# Tuning an antibody Fv against a staphylococcal protein

The target was a phosphoribosylglycinamide synthetase C domain-containing protein from Staphylococcus.

Target sequence: DDVVVGVMLASKGYPGSYAKGTKVAGFELNDTYFVSGLRKEDDAFVTSGGRVILALGKGATIEDAQKVAYNNVEKIKSDNLFYRHDIGNKALNK

Starting Fv, numbered sequentially along each chain: VH: QVQLLESGGGLVQPGRSLRLSCAASGFTLSDYEMHWVRQPPGKGLEWVSGSEGGGGTTVYADSVKGRFTISRDSAKNSLHLQMNSLRVEDTALYYCAKQGFLFTGGVLLDLGLDIWGQGTMVTVSS VL: AIRMTQSPSSLSASVGDRVTITCRASQSVFNFLNWYQQKPGKAPNLLIYALVNLQSGVPSRFSGSGSGTDFTLTISSLQPEDFATYYCQQSLDDRRTFGGGTKVEIK

Predicted starting complex, target first:
Amino acid sequence: DDVVVGVMLASKGYPGSYAKGTKVAGFELNDTYFVSGLRKEDDAFVTSGGRVILALGKGATIEDAQKVAYNNVEKIKSDNLFYRHDIGNKALNK
Amino acid sequence: QVQLLESGGGLVQPGRSLRLSCAASGFTLSDYEMHWVRQPPGKGLEWVSGSEGGGGTTVYADSVKGRFTISRDSAKNSLHLQMNSLRVEDTALYYCAKQGFLFTGGVLLDLGLDIWGQGTMVTVSS
Amino acid sequence: AIRMTQSPSSLSASVGDRVTITCRASQSVFNFLNWYQQKPGKAPNLLIYALVNLQSGVPSRFSGSGSGTDFTLTISSLQPEDFATYYCQQSLDDRRTFGGGTKVEIK
């Protein structure tokens, strides 16, 4: 019954040129995060692609799921990722 | 105006090779993910291959992996598909397509194919 | 690869009808689901990206909905220009698989 919204964190420069191998932390391998362009290197995670990690939010509405997703984005620690705050806003503009 | 124009299709025998080209105008090709999508006559769309901008990752459908190579020519602002060891099953109209990237109001994740070329026909027949 | 299954493969409807087309993914693709329209002899056109977002220039009678693995494209009032084949596509995985298509014909 719940809606799931994913906010993708991407390497700065994507979809063009971007650096790989930058550290990403602050997340756990659980149902809240979907790893895409990350690899494990020693005891850390580093970027291996342009689309890096998806922070998920679950809620009864798109608006609720969106809020949860962005809260989970804020837990990610990296110097070289970016995301957007207005995912799902088109559904809110009535 | 943003446009994609495919060329290089034709009639070839099984086991032979073709090289497809896709000329991009109105945008810098290296700033975007680019994809090849094919459509056999009378059938649906089949994704073939994709390439990140700036010389990043390339990916292939299982049906073409090891036979097809996607590449870019930044000087000519063009995308290419080298198709080796062609099979009758590769017969299709081959489209070049640009992944969108919408920064306003939406998901960084606008991964739809927003601009398509007209396609170039490849027929593999004895 | 993530399999995308569309239904129906074809349908007939009258101008003004509400039309629904469904798409099922073999695993969750979250909100990374796109819809395309293809008219005979033409290249596909993007209609909807990221589940619910209308591409610029797409009429508001088109809408997308769904959750995780089950998705619906709705045309609220079918128009003569909506004759086309419609495809879903997942964009979560790098291998951008398409559904088999749904051909919409007017009665």

All structures and outcomes here came from computational predictions assessed at the interface, not from measurements.

## CDR-L1 and the target's Val5–Gly6 strand

The first mutant changed light-chain asparagine 31 to arginine. The asparagine packed against the target's Val5 and hydrogen-bonded to the backbone of Gly6. Predicted binding was severely impaired, and the starting Fv remained the working design. No reliable pose emerged. A short amide can reach a strand's backbone at close quarters, and arginine probably could not reproduce that fit.

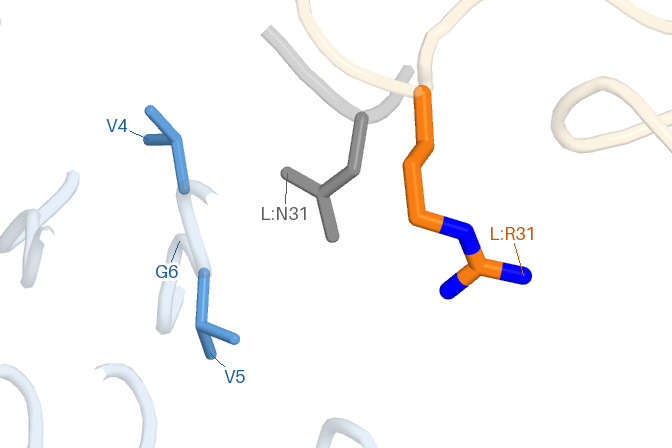
Light-chain asparagine 31 to arginine near the target's Val4, Val5 and Gly6, with the old side chain gray, the new one orange and target residues blue. Throughout, dashed lines are the polar contacts of just the one model drawn; the text goes by what most predictions agree on, which may be fewer bonds.

## CDR-H3 and its light-chain neighbors

Heavy-chain leucine 111, which rested against the target's Arg51, was changed to glycine. The mutant was modelled as an equivalent binder and was not kept. Glycine made no consistent contact, but the pose shifted, bringing heavy-chain Phe103 against the target's Gly88 and heavy-chain Val107 against its Val7. Those gains may have offset the loss.

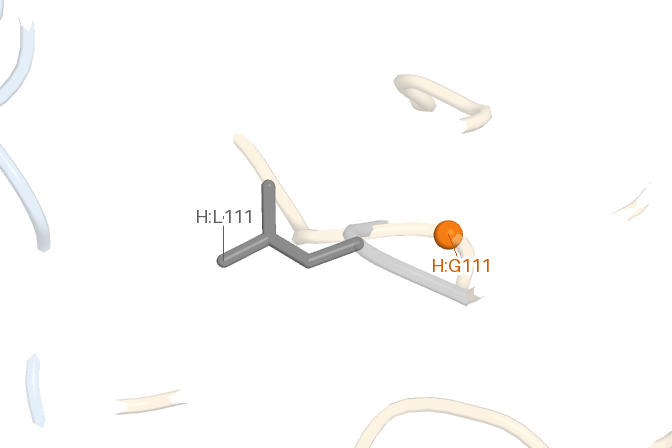
Heavy-chain leucine 111 to glycine, with the old binder overlaid on the new pose and no target residue near enough to draw.

Next came heavy-chain threonine 104 to isoleucine, at a position that only grazed the target's Asp86. This was expected to leave the complex about as stable, and the working design stood. Isoleucine also just brushed Asp86, which presumably offered a hydrocarbon side chain little to gain.

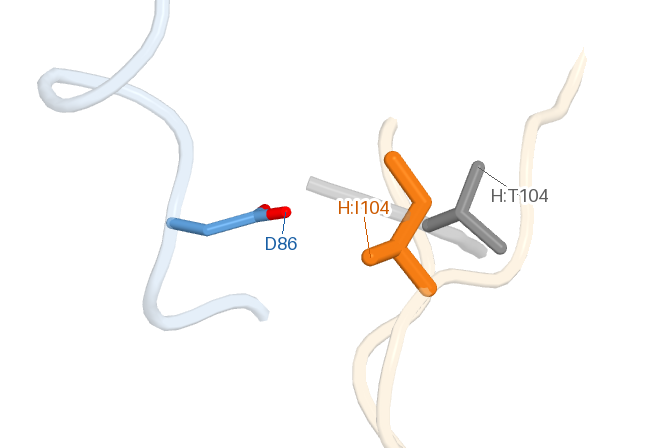
Heavy-chain threonine 104 to isoleucine beside the target's Asp86.

One mutant combined heavy-chain leucine 109 to arginine, light-chain asparagine 31 to alanine and light-chain asparagine 53 to leucine. Leu109 packed on the target's Met8, Asn31 held the Val5–Gly6 strand, and Asn53 lightly touched the target's Lys90. Computed binding fell sharply, and all three were dropped. The complex had no dependable pose. Putting a charge against methionine and removing the amide that bonded to Gly6 were both plausible causes, but they could not be separated.

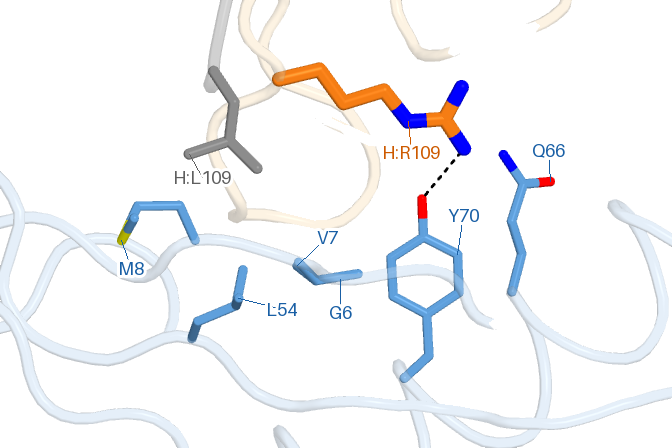
Heavy-chain leucine 109 to arginine among the target's Gly6, Val7, Met8, Leu54, Gln66 and Tyr70.

Heavy-chain phenylalanine 103 to leucine was paired with light-chain leucine 92 to phenylalanine. Phe103 skimmed the target's Phe82, while Leu92 packed on its Phe34. With both installed, the Fv was predicted to be a better binder, and it became the working design.

The new side chains made only glancing contacts: Leu103 with the target's Ala10, Ser11 and Tyr14, and Phe92 with its Arg51 and Leu54. The pose shifted, however. Heavy-chain Gly54 and Gly106 gained backbone hydrogen bonds to the target's Pro15 and Ala10, respectively, and heavy-chain Glu52 packed on its Tyr14. The benefit probably came from this reseating, though neither substitution could be credited alone.

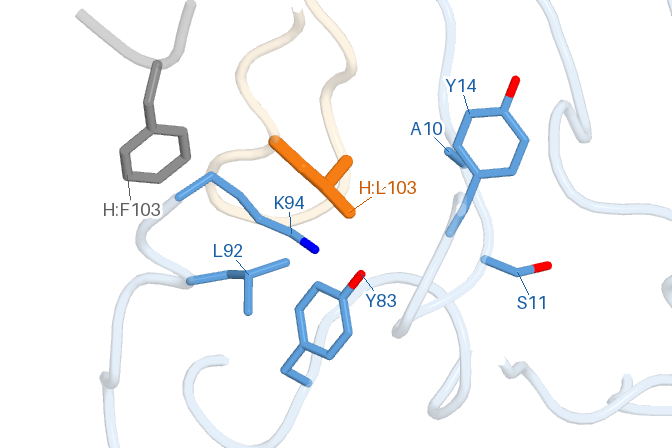
Heavy-chain phenylalanine 103 to leucine near the target's Ala10, Ser11, Tyr14 and Tyr83, with the old binder overlaid on the new pose.

Heavy-chain valine 107, now nestled against the target's Val7 and Tyr70, was changed to phenylalanine. This was expected to weaken the complex greatly, so valine stayed. In a shifted pose, the ring merely grazed the target's Tyr83 and Arg84. Light-chain Asn53 gained packing on the target's Lys90, but heavy-chain Gly106 and Leu108 lost their backbone bonds to its Ala10 and Met8, and Leu108 stopped packing on Ala10. The ring was apparently too large for the valine's niche and dislodged the loop.

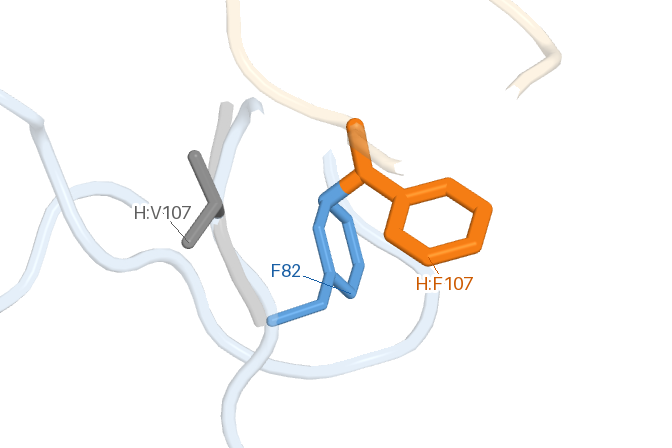
Heavy-chain valine 107 to phenylalanine near the target's Phe82, with the old binder overlaid on the new pose.

## CDR-L3, CDR-H2 and the loops around Arg51 and Pro15

Light-chain serine 91, whose backbone hydrogen-bonded to the target's Arg51, was changed to tryptophan. Modelled binding was much poorer, and the substitution was discarded. Tryptophan kept only marginal contact with Arg51, the pose moved, and heavy-chain Leu108 came away from the target's Ala10. Even a backbone bond can depend on side-chain size, and the bulky indole likely pushed the partners out of position.

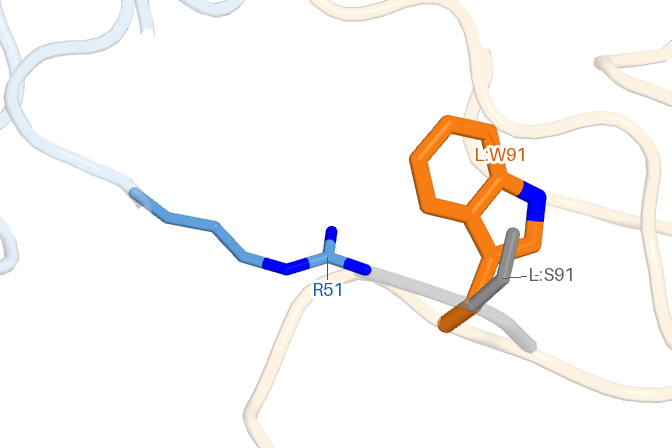
Light-chain serine 91 to tryptophan beside the target's Arg51.

The next mutant carried heavy-chain phenylalanine 101 to valine, light-chain asparagine 53 to leucine and light-chain arginine 96 to tyrosine. Phe101 lay against the target's Pro15, Asn53 had no lasting contact, and Arg96 sat near the like charge of the target's Arg51. The result was a far inferior predicted binder, and it was set aside. Val101 scarcely reached Pro15, Leu53 found no partner, and Tyr96 only brushed Arg51. Losing the ring against proline may have outweighed any relief of repulsion, although no substitution was tested alone.

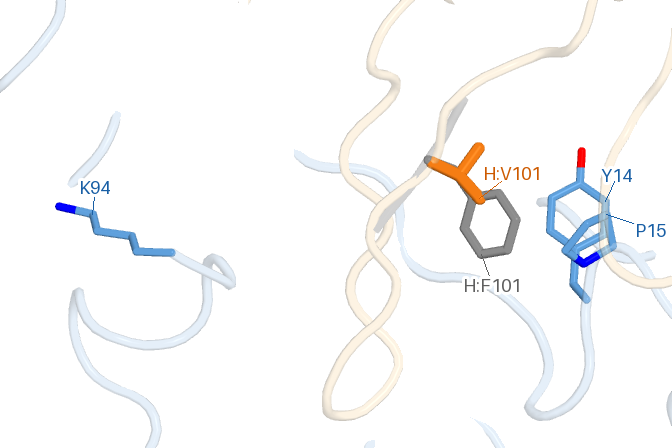
Heavy-chain phenylalanine 101 to valine near the target's Tyr14, Pro15 and Lys94.

Three heavy-chain substitutions followed: glutamate 52 to tryptophan, glycine 54 to tyrosine and phenylalanine 101 to valine. Glu52 packed on the target's Tyr14 and Tyr18 and hydrogen-bonded to the latter. Gly54 bonded to the backbone of Pro15, the residue Phe101 lay against. The trio was expected to destabilize the complex badly and was not retained. No trustworthy pose was found. Two large rings may have crowded CDR-H2, but the loss of the glutamate or phenylalanine could also have contributed.

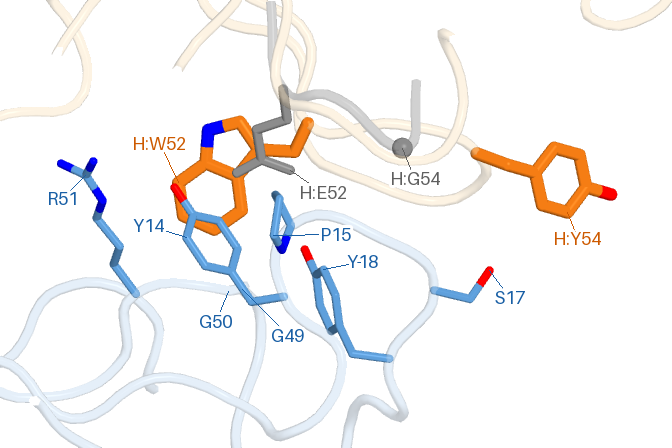
Heavy-chain glutamate 52 to tryptophan and glycine 54 to tyrosine near the target's Tyr14, Pro15, Ser17 and Tyr18.

## CDR-L1 at Leu54 and Leu56, and CDR-H3 at Arg51

Light-chain phenylalanine 30, packed against the target's Leu54 and Leu56, was changed to methionine. Predicted binding was heavily impaired, so phenylalanine remained. The mutant could not be placed with confidence. Methionine is hydrophobic too, which suggested that this patch needed the broad, rigid face of a ring.

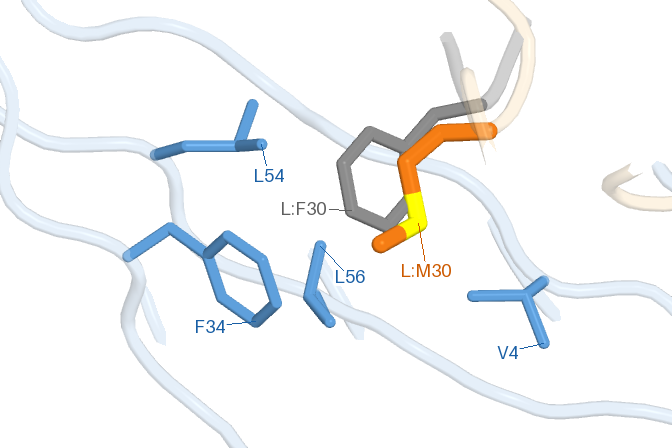
Light-chain phenylalanine 30 to methionine near the target's Val4, Phe34, Leu54 and Leu56.

Heavy-chain aspartate 110, in faint contact with the target's Arg51, was changed to asparagine. With the amide installed, the Fv was modelled as a much weaker binder, and the working design was unchanged. There was no convincing pose. So slight a contact did not explain this, though the negative charge may have balanced nearby arginines or helped shape CDR-H3.

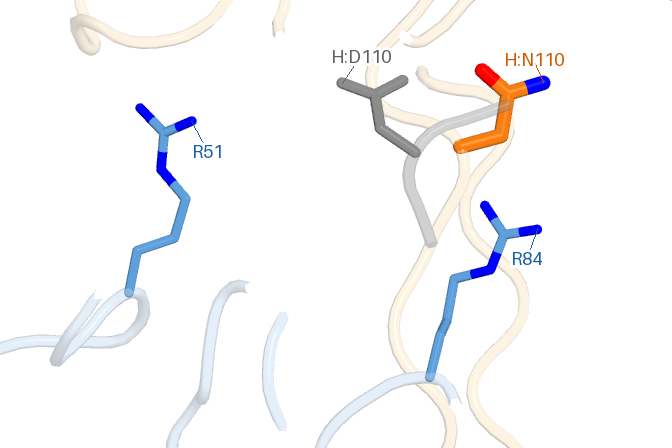
Heavy-chain aspartate 110 to asparagine near the target's Arg51 and Arg84.

## The heavy chain along the Ala10–Pro15 loop

Heavy-chain glutamate 33 was changed to tyrosine. The glutamate hydrogen-bonded to the target's Tyr14 and packed on Pro15. The substitution was expected to strengthen the complex, and this mutant became the working design. Tyrosine gave up the hydrogen bond but kept the packing, while light-chain Asp94 gained a salt bridge to the target's Arg51. Aromatic rings sit well against proline, which may have suited this spot better than a partly buried charge.

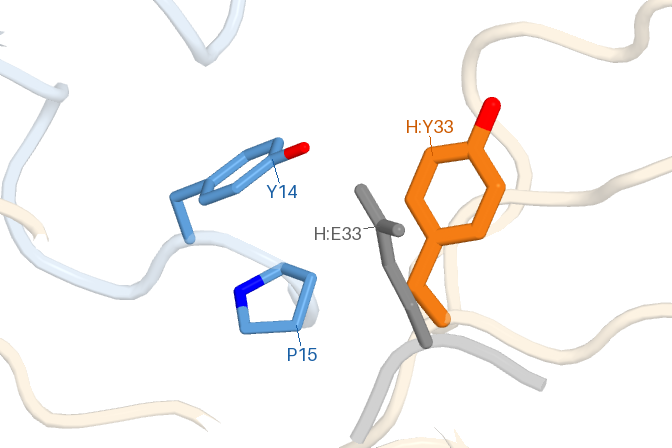
Heavy-chain glutamate 33 to tyrosine beside the target's Tyr14 and Pro15.

Heavy-chain glycine 106, which made backbone hydrogen bonds with the target's Ala10 and Leu81, was changed to serine. Computed binding dropped steeply, and glycine was retained. The pose shifted and serine held no stable contact. Heavy-chain Leu109 picked up the target's Met8, but heavy-chain Leu108 lost its packing and backbone bond there, and heavy-chain Val107 left the target's Tyr70. The loop probably needed glycine's tiny size or unusual backbone freedom.

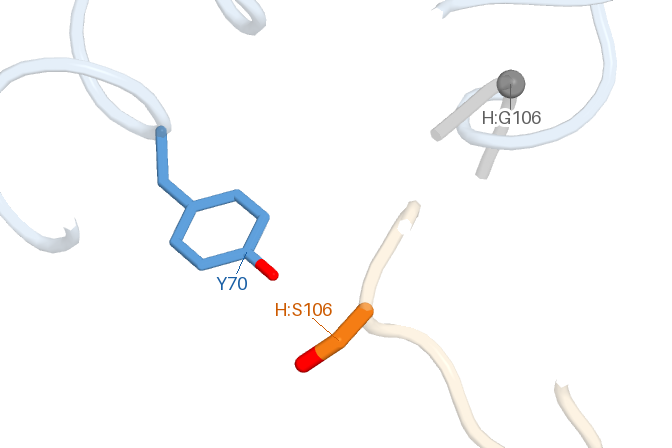
Heavy-chain glycine 106 to serine near the target's Tyr70, with the old binder overlaid on the new pose.

Heavy-chain glycine 53, bonded backbone to backbone with the target's Pro15, was changed to arginine. This gave a markedly inferior binder in the prediction and was not carried forward. No pose was well supported. With the backbones so close, there was likely no room for a long side chain.

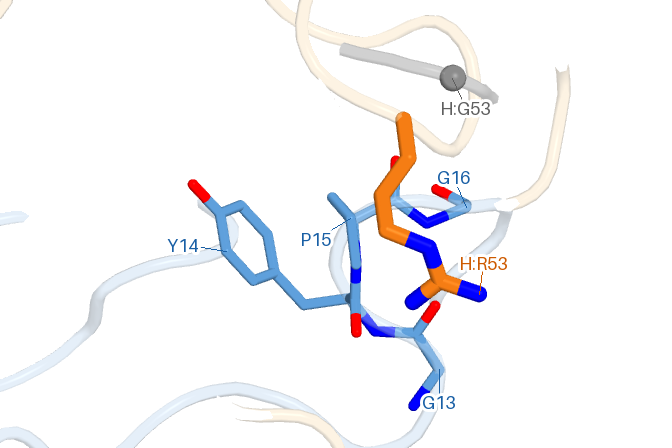
Heavy-chain glycine 53 to arginine near the target's Gly13, Tyr14, Pro15 and Gly16, with the mutant overlaid on the earlier design's pose.

## CDR-H3 and the Leu81–Arg84 loop

Another heavy-chain mutant combined glutamine 99 to histidine, threonine 104 to aspartate and glycine 105 to asparagine. Gln99 had no persistent contact, Thr104 grazed the target's Lys90, and Gly105 skimmed its Leu81, Phe82 and Tyr83. Together the substitutions were expected to strengthen the complex greatly, and all three entered the working design.

Asp104 formed a salt bridge with the target's Arg84. Asn105 packed on that arginine, bonded through its side chain to the backbone of Tyr83 and Arg84, and also reached Tyr83 with its own backbone. His99 remained without a steady partner. Elsewhere, heavy-chain Phe101 gained packing on the target's Tyr14, while heavy-chain Gly54 lost its bond to Pro15. The new polar network was the likeliest explanation, and it offered something isoleucine at 104 could not, but the individual contributions were unresolved.

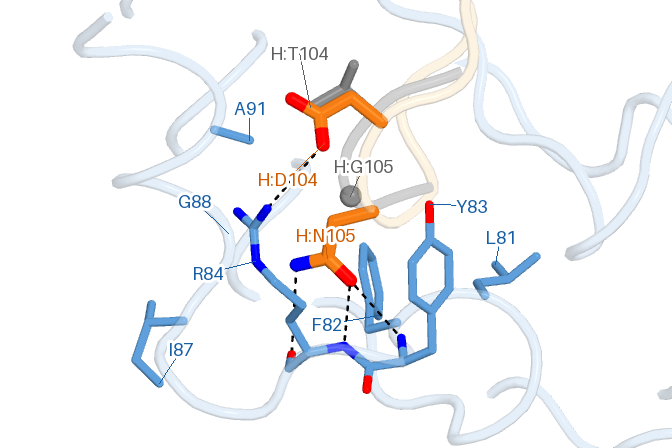
Heavy-chain glycine 105 to asparagine and threonine 104 to aspartate near the target's Leu81, Phe82, Tyr83 and Arg84.

## The edges of CDR-H1 and CDR-L3

Heavy-chain serine 30 to aspartate and tyrosine 32 to phenylalanine were combined with light-chain aspartate 93 to asparagine. The original residues lightly touched the target's Gly16, Pro15 and Arg51, respectively. Predicted binding was essentially preserved, and the working design stayed as it was. The replacements made the same faint contacts, and light-chain Phe32 gained packing on the target's Gly6. These positions seemed too peripheral for such modest changes to matter.

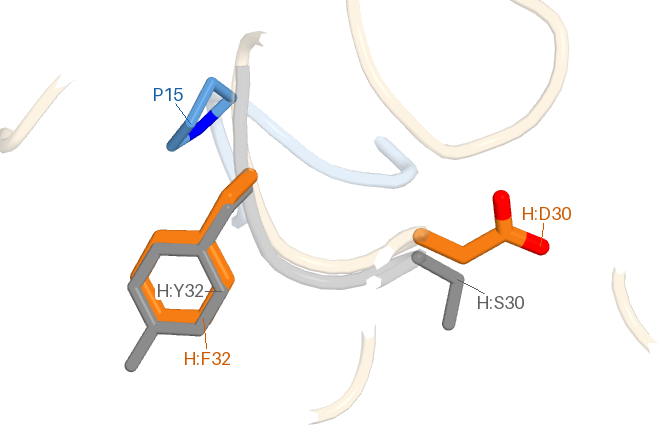
Heavy-chain tyrosine 32 to phenylalanine and serine 30 to aspartate near the target's Pro15.

## The resulting Fv

The best design carried heavy-chain Tyr33, His99, Leu103, Asp104 and Asn105, plus light-chain Phe92. It had a confidently modelled interface and was predicted to bind far better than the starting Fv.

Final sequence: VH: QVQLLESGGGLVQPGRSLRLSCAASGFTLSDYYMHWVRQPPGKGLEWVSGSEGGGGTTVYADSVKGRFTISRDSAKNSLHLQMNSLRVEDTALYYCAKHGFLLDNGVLLDLGLDIWGQGTMVTVSS VL: AIRMTQSPSSLSASVGDRVTITCRASQSVFNFLNWYQQKPGKAPNLLIYALVNLQSGVPSRFSGSGSGTDFTLTISSLQPEDFATYYCQQSFDDRRTFGGGTKVEIK

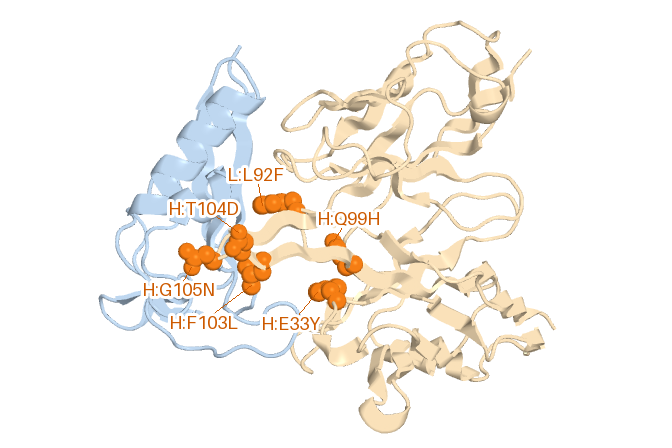
The whole final complex, with the target pale blue, the binder pale orange and side chains that differ from the start as orange spheres.

## What this target wants from a binder

The predictions favored a closely seated CDR-H3: glycine at heavy-chain 106 against the backbone of the target's Ala10 and Leu81, a compact valine at 107 against Val7 and Tyr70, and leucine at 108 along Met8. They also favored heavy-chain Asp104 and Asn105 as polar partners for the target's Tyr83 and Arg84, with the negative charge at heavy-chain 110 left intact.

Around the target's Tyr14, Pro15 and Tyr18, the preferred heavy chain offered aromatic rings at 33 and 101, a hydrogen-bonding glutamate at 52 and glycine at 53. The preferred light chain placed Phe30 on the target's hydrophobic strands, Asn31 against its Gly6 backbone and Phe92 on its Phe34, with a small Ser91 and an acidic Asp94 meeting Arg51.

Above all, the models argued against adding bulk at or beside close backbone contacts, as at heavy-chain 53, 106 and 107 or light-chain 31 and 91, and against giving up the ring at light-chain 30 or the charge at heavy-chain 110.